User: A proline, the one residue whose side chain loops back onto its own backbone, sits between a leucine and a histidine in a helical stretch of my target, a bacterial PIN domain-containing protein. What would a minibinder need to hold on to that surface?

The target sequence is MFPTQCDSRDAIARDRVKFKRVVFDTNVVLSALLFRSGSLAPLRRMWSSHACTPLVSAAMAEELLRALSYPKFRLNQHERDALLLEYLPHCEAVTVPSALPILPECRDANDRMVLALAVAANADALVTGDRDLLALDDRFVIPIIAPARFLKRS

The 90-residue starting binder is DEEEEEERLEELLEKAYEKILEALKEIFEESSEDPHGKRKRGFRLFRRFFREMIKVAREKGLDDEEEQREVVRFFLRRMVEFNEKLRKLQ

Folding the sequences together gives this model.
Amino acid sequence: MFPTQCDSRDAIARDRVKFKRVVFDTNVVLSALLFRSGSLAPLRRMWSSHACTPLVSAAMAEELLRALSYPKFRLNQHERDALLLEYLPHCEAVTVPSALPILPECRDANDRMVLALAVAANADALVTGDRDLLALDDRFVIPIIAPARFLKRS
Amino acid sequence: DEEEEEERLEELLEKAYEKILEALKEIFEESSEDPHGKRKRGFRLFRRFFREMIKVAREKGLDDEEEQREVVRFFLRRMVEFNEKLRKLQ
Repeated sequence: MFPTQCDSRDAIARDRVKFKRVVFDTNVVLSALLFRSGSLAPLRRMWSSHACTPLVSAAMAEELLRALSYPKFRLNQHERDALLLEYLPHCEAVTVPSALPILPECRDANDRMVLALAVAANADALVTGDRDLLALDDRFVIPIIAPARFLKRS
Repeated sequence: DEEEEEERLEELLEKAYEKILEALKEIFEESSEDPHGKRKRGFRLFRRFFREMIKVAREKGLDDEEEQREVVRFFLRRMVEFNEKLRKLQ
């Protein structure tokens, strides 16, 4: 008899720590939402089934909104609303205080924003394809893992 | 309608949230459904809340990025409270 959910079988894997509360960077979220046949599309089912809870701050949600408005995606307003509906209602909102613990040095404000959310929320993991962020994994209190690795463990 | 046009977006969104809270209380009070089913209905109610917020913003004529950000900020502030209420369904 097989479980109906992929994540329940993965719960017995060698890494017993389940990533329940997870920060997904904006490009990961965009890829999952926009590319229905893409490698990240399974994240949509994980969010809607509550296999994990995506974490969001006001700054991260604003970035997502801005990215969905880029002309290259050719989304009308109803399409943008539908995509947001697949993501934001499943999120846990976190207020990021202005006085945060020491963050690793990073080159731009977008990377700082993602790290700040992960620390403020006490996230189980940060999922990103950004090489600069991934390079910080050995110096950050929260695991930073690539999307393919996250999906394999889930 | 000058008064309706001057009503602050936050006040309109608060009205929508209160309606959603009333619907959540009704789910809470049903005796015949297990907690898992109630939680699933609560998540659908939360999706309806987000949809209503977008509808309110459009009816007010809000179509720029700063106004959309206000809607998202309001949603995020209420998410913490709603998630807590939803977790208490047992």

Advisor: We can follow the mutations trial by trial, comparing each variant with the best design so far. Every structure and every effect on binding here is computed, not measured. The starting binder has no reliably predicted position on the target.

User: What does R58H/N83E do to the binder?

Advisor: It ranks worse than the start. Histidine shortens the side chain at position 58 in helix 2 and largely removes its charge, while glutamate adds a negative charge in helix 3. Neither design docks convincingly, so there are no dependable contacts to explain the result.

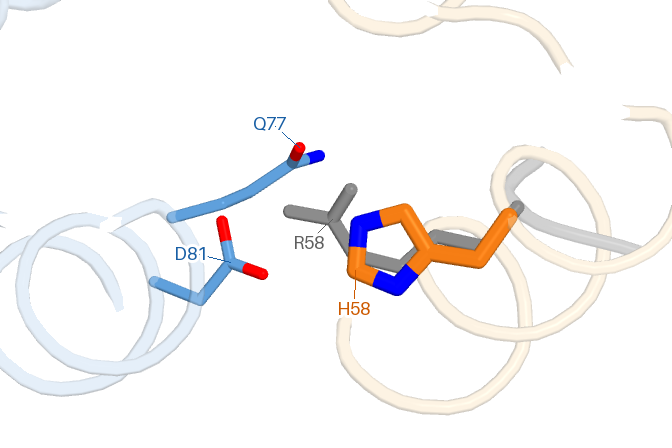
R58H near target Gln77 and Asp81, with the old side chain in gray, the new one in orange and target residues in blue. The close-ups each come from a single predicted structure, whose polar contacts are dashed; the text goes by what most predictions agree on, which may be fewer bonds.

User: And R69E/L76S?

Advisor: This pair underperforms in silico. Both mutations lie in helix 3, one reversing a charge and the other trading a hydrophobic side chain for a small polar one. The placement stays uncertain, and neither can be singled out.

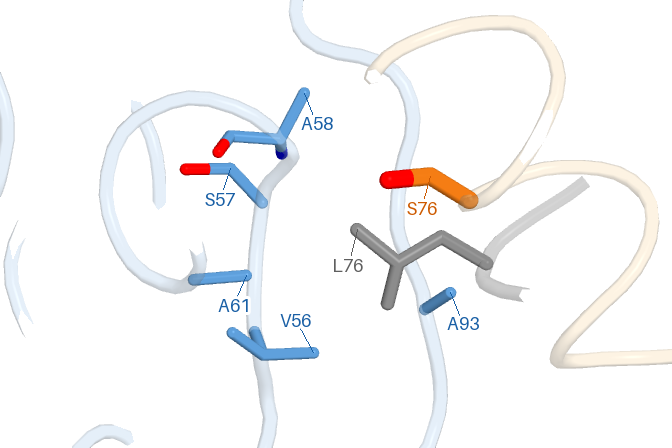
L76S with target Val56, Ser57, Ala58, Ala61 and Ala93.

User: How about R58I/L76F/M79E?

Advisor: The trio is predicted to diminish binding. Helix 2 loses a positive charge, while helix 3 gains an aromatic ring and an acid in place of two flexible hydrophobic residues. No trustworthy interface emerges to show which matters.

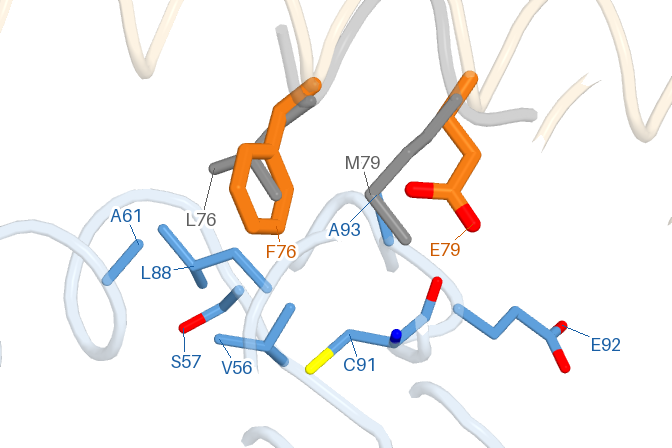
L76F and M79E with target residues including Val56, Ala61, Leu88 and Ala93.

User: What happens with R47W alone?

Advisor: It ranks worse. Tryptophan offers helix 2 a broad ring for burial in place of arginine's flexible, charged chain, but the binder still finds no definite resting place.

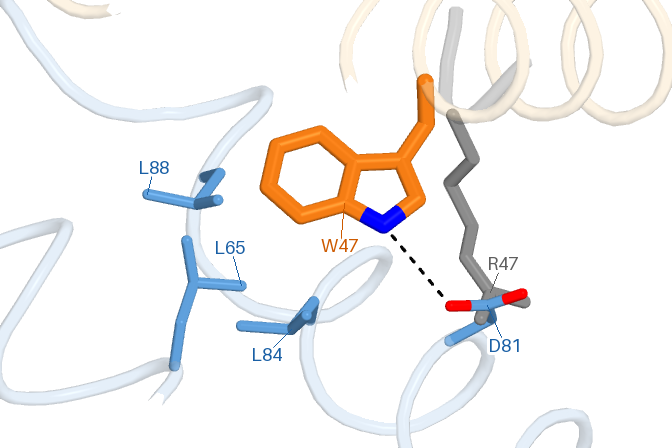
R47W near target Leu65, Asp81, Leu84 and Leu88, with the old binder superimposed on the new pose.

User: And trimming an arginine, with R73A?

Advisor: That underperforms in silico. Alanine suits a helix, though it leaves helix 3 with one less side chain able to form a salt bridge. With docking unresolved, I cannot tie the result to a particular contact.

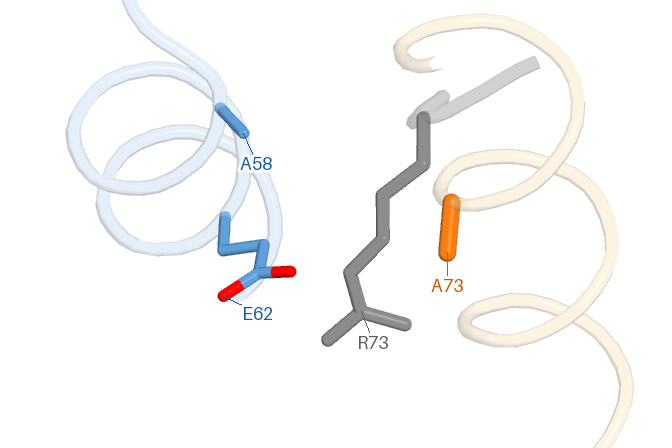
R73A beside target Ala58 and Glu62.

User: What about R47K/N83Y?

Advisor: Predicted binding diminishes. Lysine keeps the positive charge in helix 2, and tyrosine puts a large ring where helix 3 had a small amide. The binder's position is again too doubtful to reveal a cause.

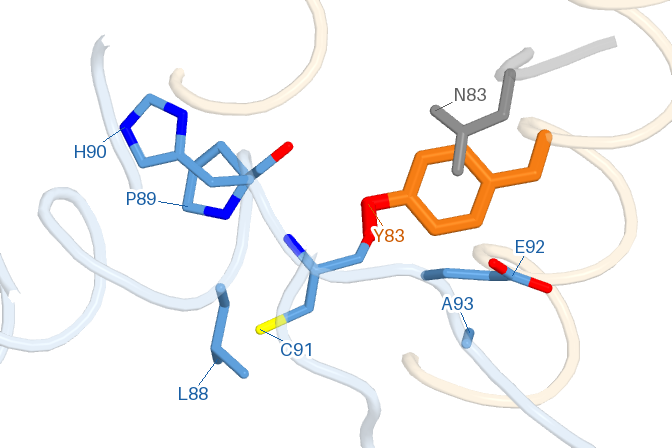
N83Y beside the target stretch from Leu88 to Ala93.

User: How does F46Y/R69E fare?

Advisor: It ranks below the start. It adds a hydroxyl to a ring in helix 2 and repeats the charge reversal in helix 3. Both variants carrying R69E do worse, but each has a second mutation and an unreliable pose, so glutamate's own effect is unknown.

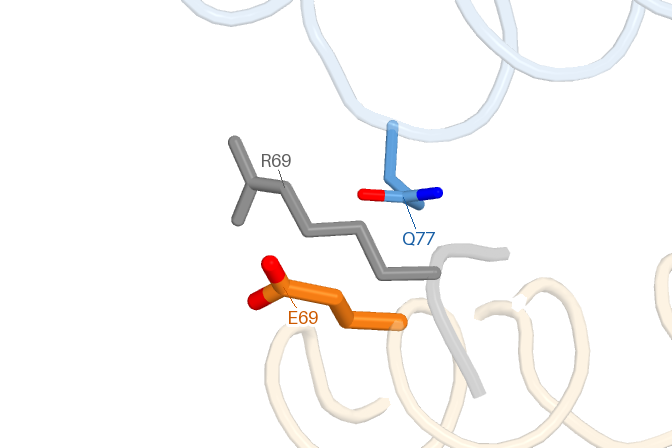
R69E near target Gln77, with the old binder superimposed on the new pose.

User: And F50R/R69Y/N83Y?

Advisor: This combination underperforms in silico. A hydrophobic residue in helix 2 becomes charged, and two polar residues in helix 3 become aromatic. The added rings bring no well-defined interface.

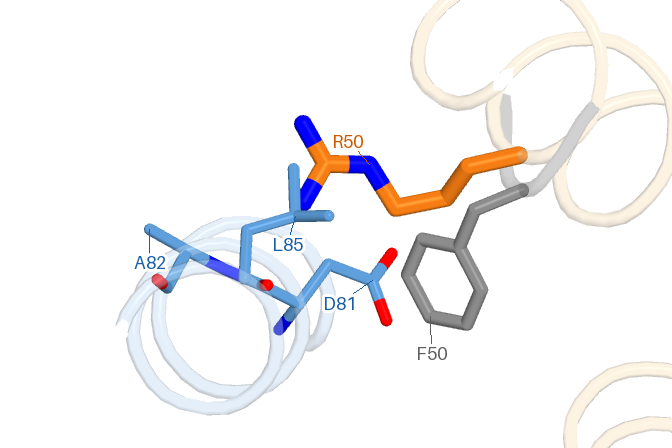
F50R near target Asp81, Ala82 and Leu85, with the old binder superimposed on the new pose.

User: What comes of F46D/R58K/L76Y?

Advisor: A worse ranking. Aspartate replaces a ring in helix 2 and is a poor helix former, lysine preserves a charge, and tyrosine adds bulk to helix 3. Without credible docking, their effects cannot be told apart.

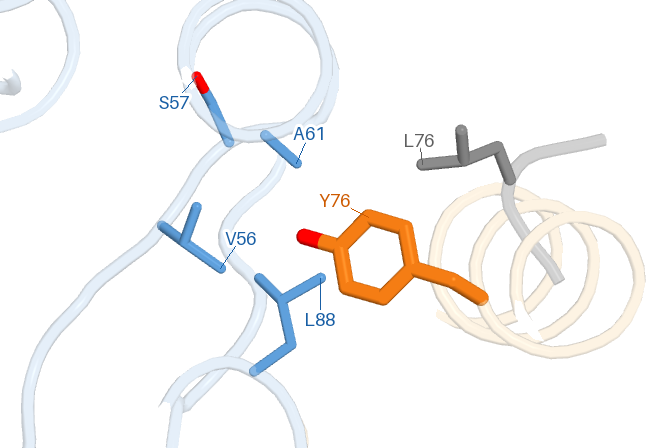
L76Y near target Val56, Ser57, Ala61 and Leu88, with the old binder superimposed on the new pose.

User: What about L76K by itself?

Advisor: It is predicted to diminish binding. Because this mutation comes alone, it suggests that leucine suits this helix 3 position better than a charged side chain, although the pose is too uncertain to show why. The start remains the best design so far.

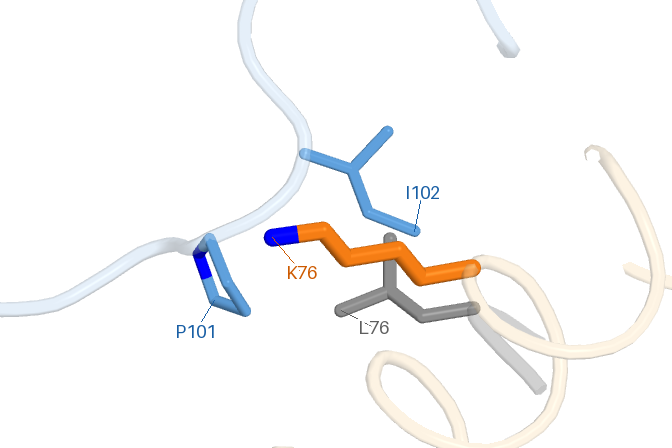
L76K near target Pro101 and Ile102, with the old binder superimposed on the new pose.

User: And F43K/F75Y?

Advisor: This ranks far better and becomes the best design so far. The binder now has a credible position, with Tyr75 in helix 3 resting against target Leu88 and Pro89. An aromatic ring suits those nonpolar side chains, and its hydroxyl can tolerate water at the edge of a patch.

The binder's Lys43, in helix 2, makes no consistent contact with the target here. Removing its phenylalanine might still discourage competing orientations, so the gain belongs to the pair.

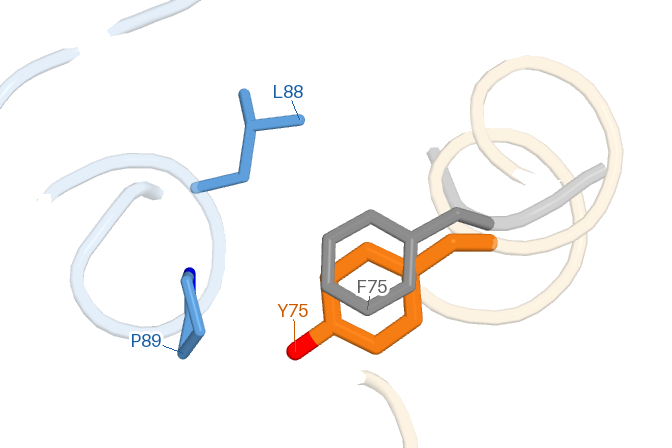
F75Y with target Leu88 and Pro89.

User: Building on that, what does E33L/R69K do?

Advisor: It outperforms the previous design in silico, and both mutations carry forward. The binder's Arg69 only grazes target Glu62 and Leu65, whereas Lys69 lies against Leu65, plausibly using the hydrocarbon part of its chain. Binder position 33, in a loop, has no lasting target contact with either side chain.

Helix 3 also rearranges its contacts. Its Gln68 meets target Leu65 and its Leu76 meets target Val56, while its Val72 leaves Leu65 and its Tyr75 leaves Leu88. A better seating of the helix may explain the gain, but neither mutation is isolated.

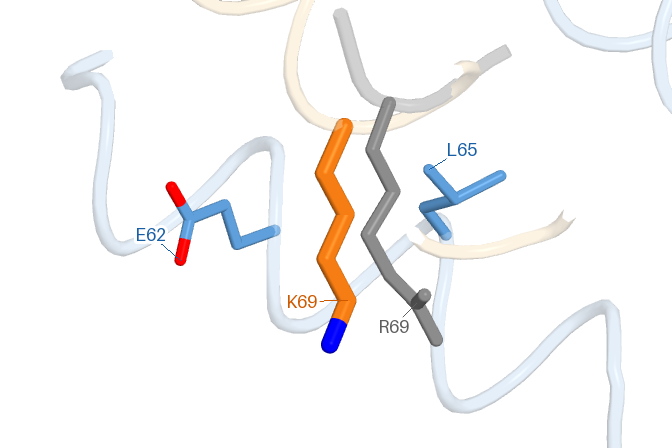
R69K with target Glu62 and Leu65.

User: What about E22K?

Advisor: The design ranks worse, so glutamate stays. This helix 1 position has no stable contact with the target before or after. Even so, binder Gln68 loses its contact with target Gln77, and binder Leu76 loses target Val56. The charge reversal may disturb the binder's own helices, though the contacts do not establish that.

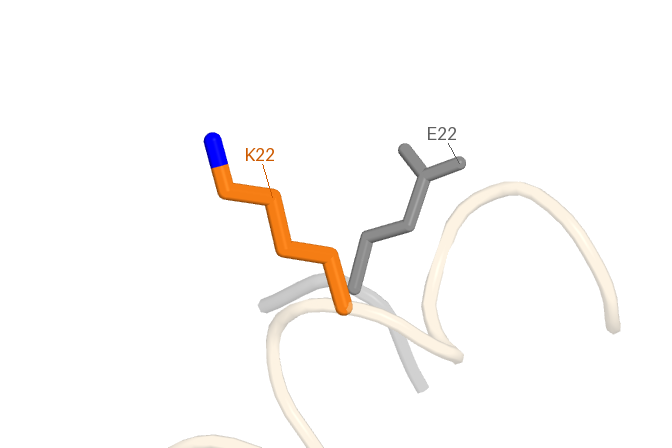
E22K, with no target residue close enough to be drawn.

User: And F50L/L76I/V80A?

Advisor: Together they are predicted to boost binding, giving a new best design so far. In helix 2, Leu50 keeps phenylalanine's contacts with target Leu85, Leu88 and Pro89 but gives up Leu84. In helix 3, Leu76 touches target Val56, Ala58 and Ala93, while Ile76 shifts to Ser57, Ala58 and Ala61. The binder's Ala80 retains valine's contact with target Ala93 and adds Val94.

Elsewhere, binder Val72 reaches target Ala61, and binder Tyr75 trades target Pro89 for Leu88. The binder's Asn83 gains a hydrogen bond to the backbone of target Ala93. Compact hydrophobic side chains probably let the helices settle closer to this alanine-rich surface, but the three mutations share the credit.

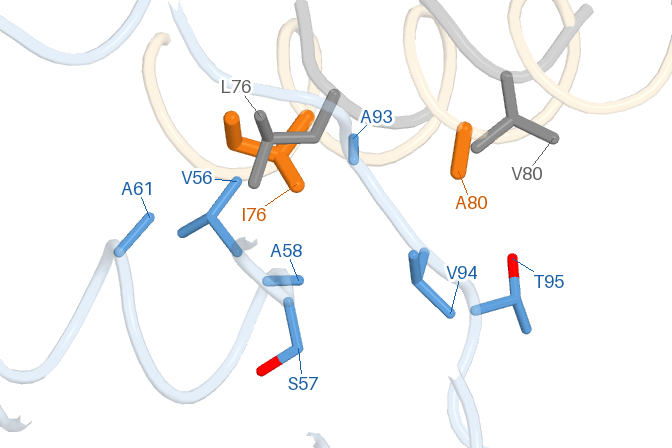
L76I and V80A with target residues including Ser57, Ala58, Ala61, Ala93 and Val94.

User: What does R58A do to that design?

Advisor: It ranks about the same and is not kept. The binder's Arg58 lies against target His78, hydrogen-bonds to it and forms a salt bridge with target Asp81. Alanine gives all that up and merely brushes target Gln77. Such polar contacts may bring little net benefit, since water can satisfy the same groups.

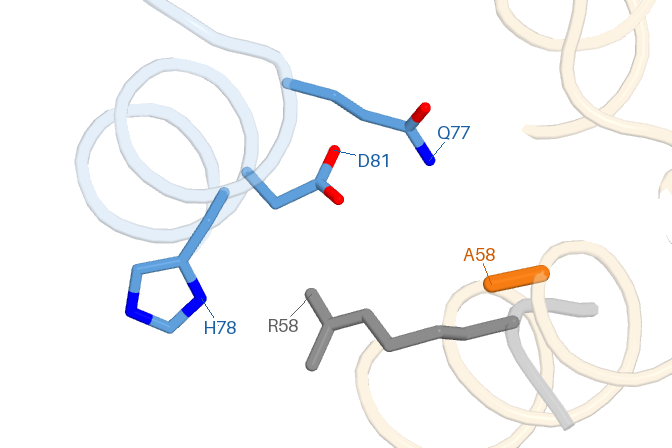
R58A with target Gln77, His78 and Asp81.

User: And reversing the charge, with R58E?

Advisor: Predicted binding is essentially unchanged, and arginine stays. Glutamate likewise loses target His78 and Asp81 and only skims Gln77. Since positive, neutral and negative side chains rank alike, this position appears tolerant despite its attractive-looking salt bridge.

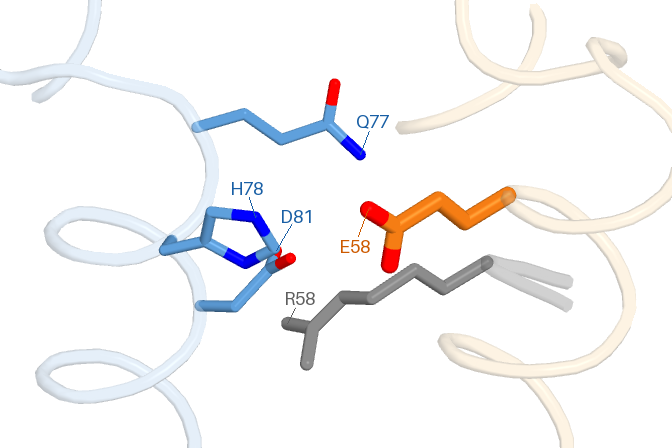
R58E with target Gln77, His78 and Asp81.

User: What about L89A?

Advisor: It outperforms the best design so far in silico and is kept. Neither leucine nor alanine makes a persistent target contact from this end of helix 3, so the effect is presumably indirect.

The binder's Arg47 gains a hydrogen bond to the backbone of target Leu85, while its Arg51 loses contact with that leucine. Its Arg58 moves from target His78 to Gln77, and its Gln68 gains a hydrogen bond to Gln77. How the distant alanine produces these shifts is unclear.

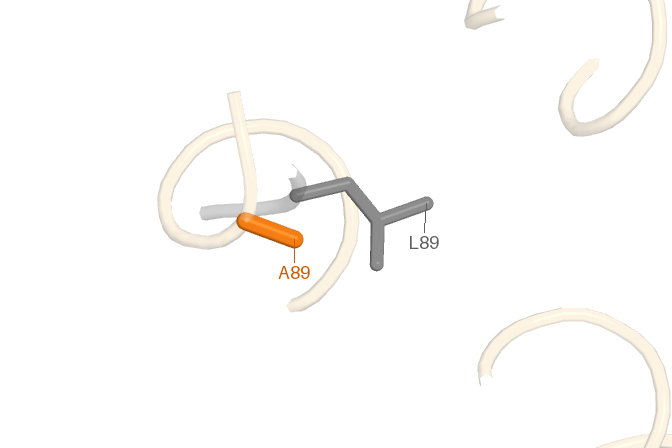
L89A, with no target residue close enough to be drawn.

User: Which design comes out best overall?

Advisor: The one carrying E33L/F43K/F50L/R69K/F75Y/L76I/V80A/L89A. It ranks far better than the start, and its interface is confidently predicted.

Its sequence is DEEEEEERLEELLEKAYEKILEALKEIFEESSLDPHGKRKRGKRLFRRFLREMIKVAREKGLDDEEEQKEVVRFYIRRMAEFNEKLRKAQ

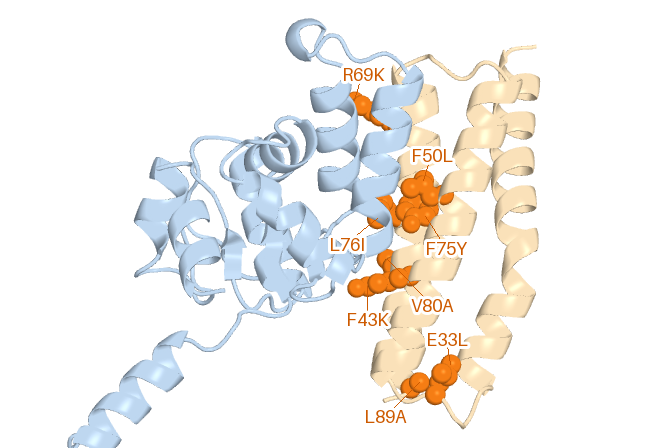
The final complex, with the target in pale blue, the binder in pale orange and side chains that differ from the start as orange spheres.

User: So what does this target want from a binder?

Advisor: The predictions favor two helices presenting a mostly hydrophobic face. The binder's Leu50, Ile54 and Tyr75 together cover target Leu85, Leu88 and Pro89, using aliphatic side chains and an aromatic ring. Along helix 3, Val72, Ile76, Met79 and Ala80 supply small to medium nonpolar side chains for target Ser57, Ala58, Ala61, Ala93 and Val94.

Around that core, the models place polar partners. Binder Arg47 and Asn83 hydrogen-bond to the target backbone at Leu85 and Ala93, and binder Gln68 to target Gln77. Binder Arg73 and Arg87 form salt bridges with target Glu62 and Glu92, while binder Lys69 and Lys43 rest against target Glu62 and His90. Binder position 58 seems free to vary.

The predictions argue against lysine at binder position 22. More tentatively, since these variants never dock reliably, they disfavor lysine at 76, tryptophan at 47 and alanine at 73. They also favor attention to residues away from the interface, where a single mutation can move the ranking either way.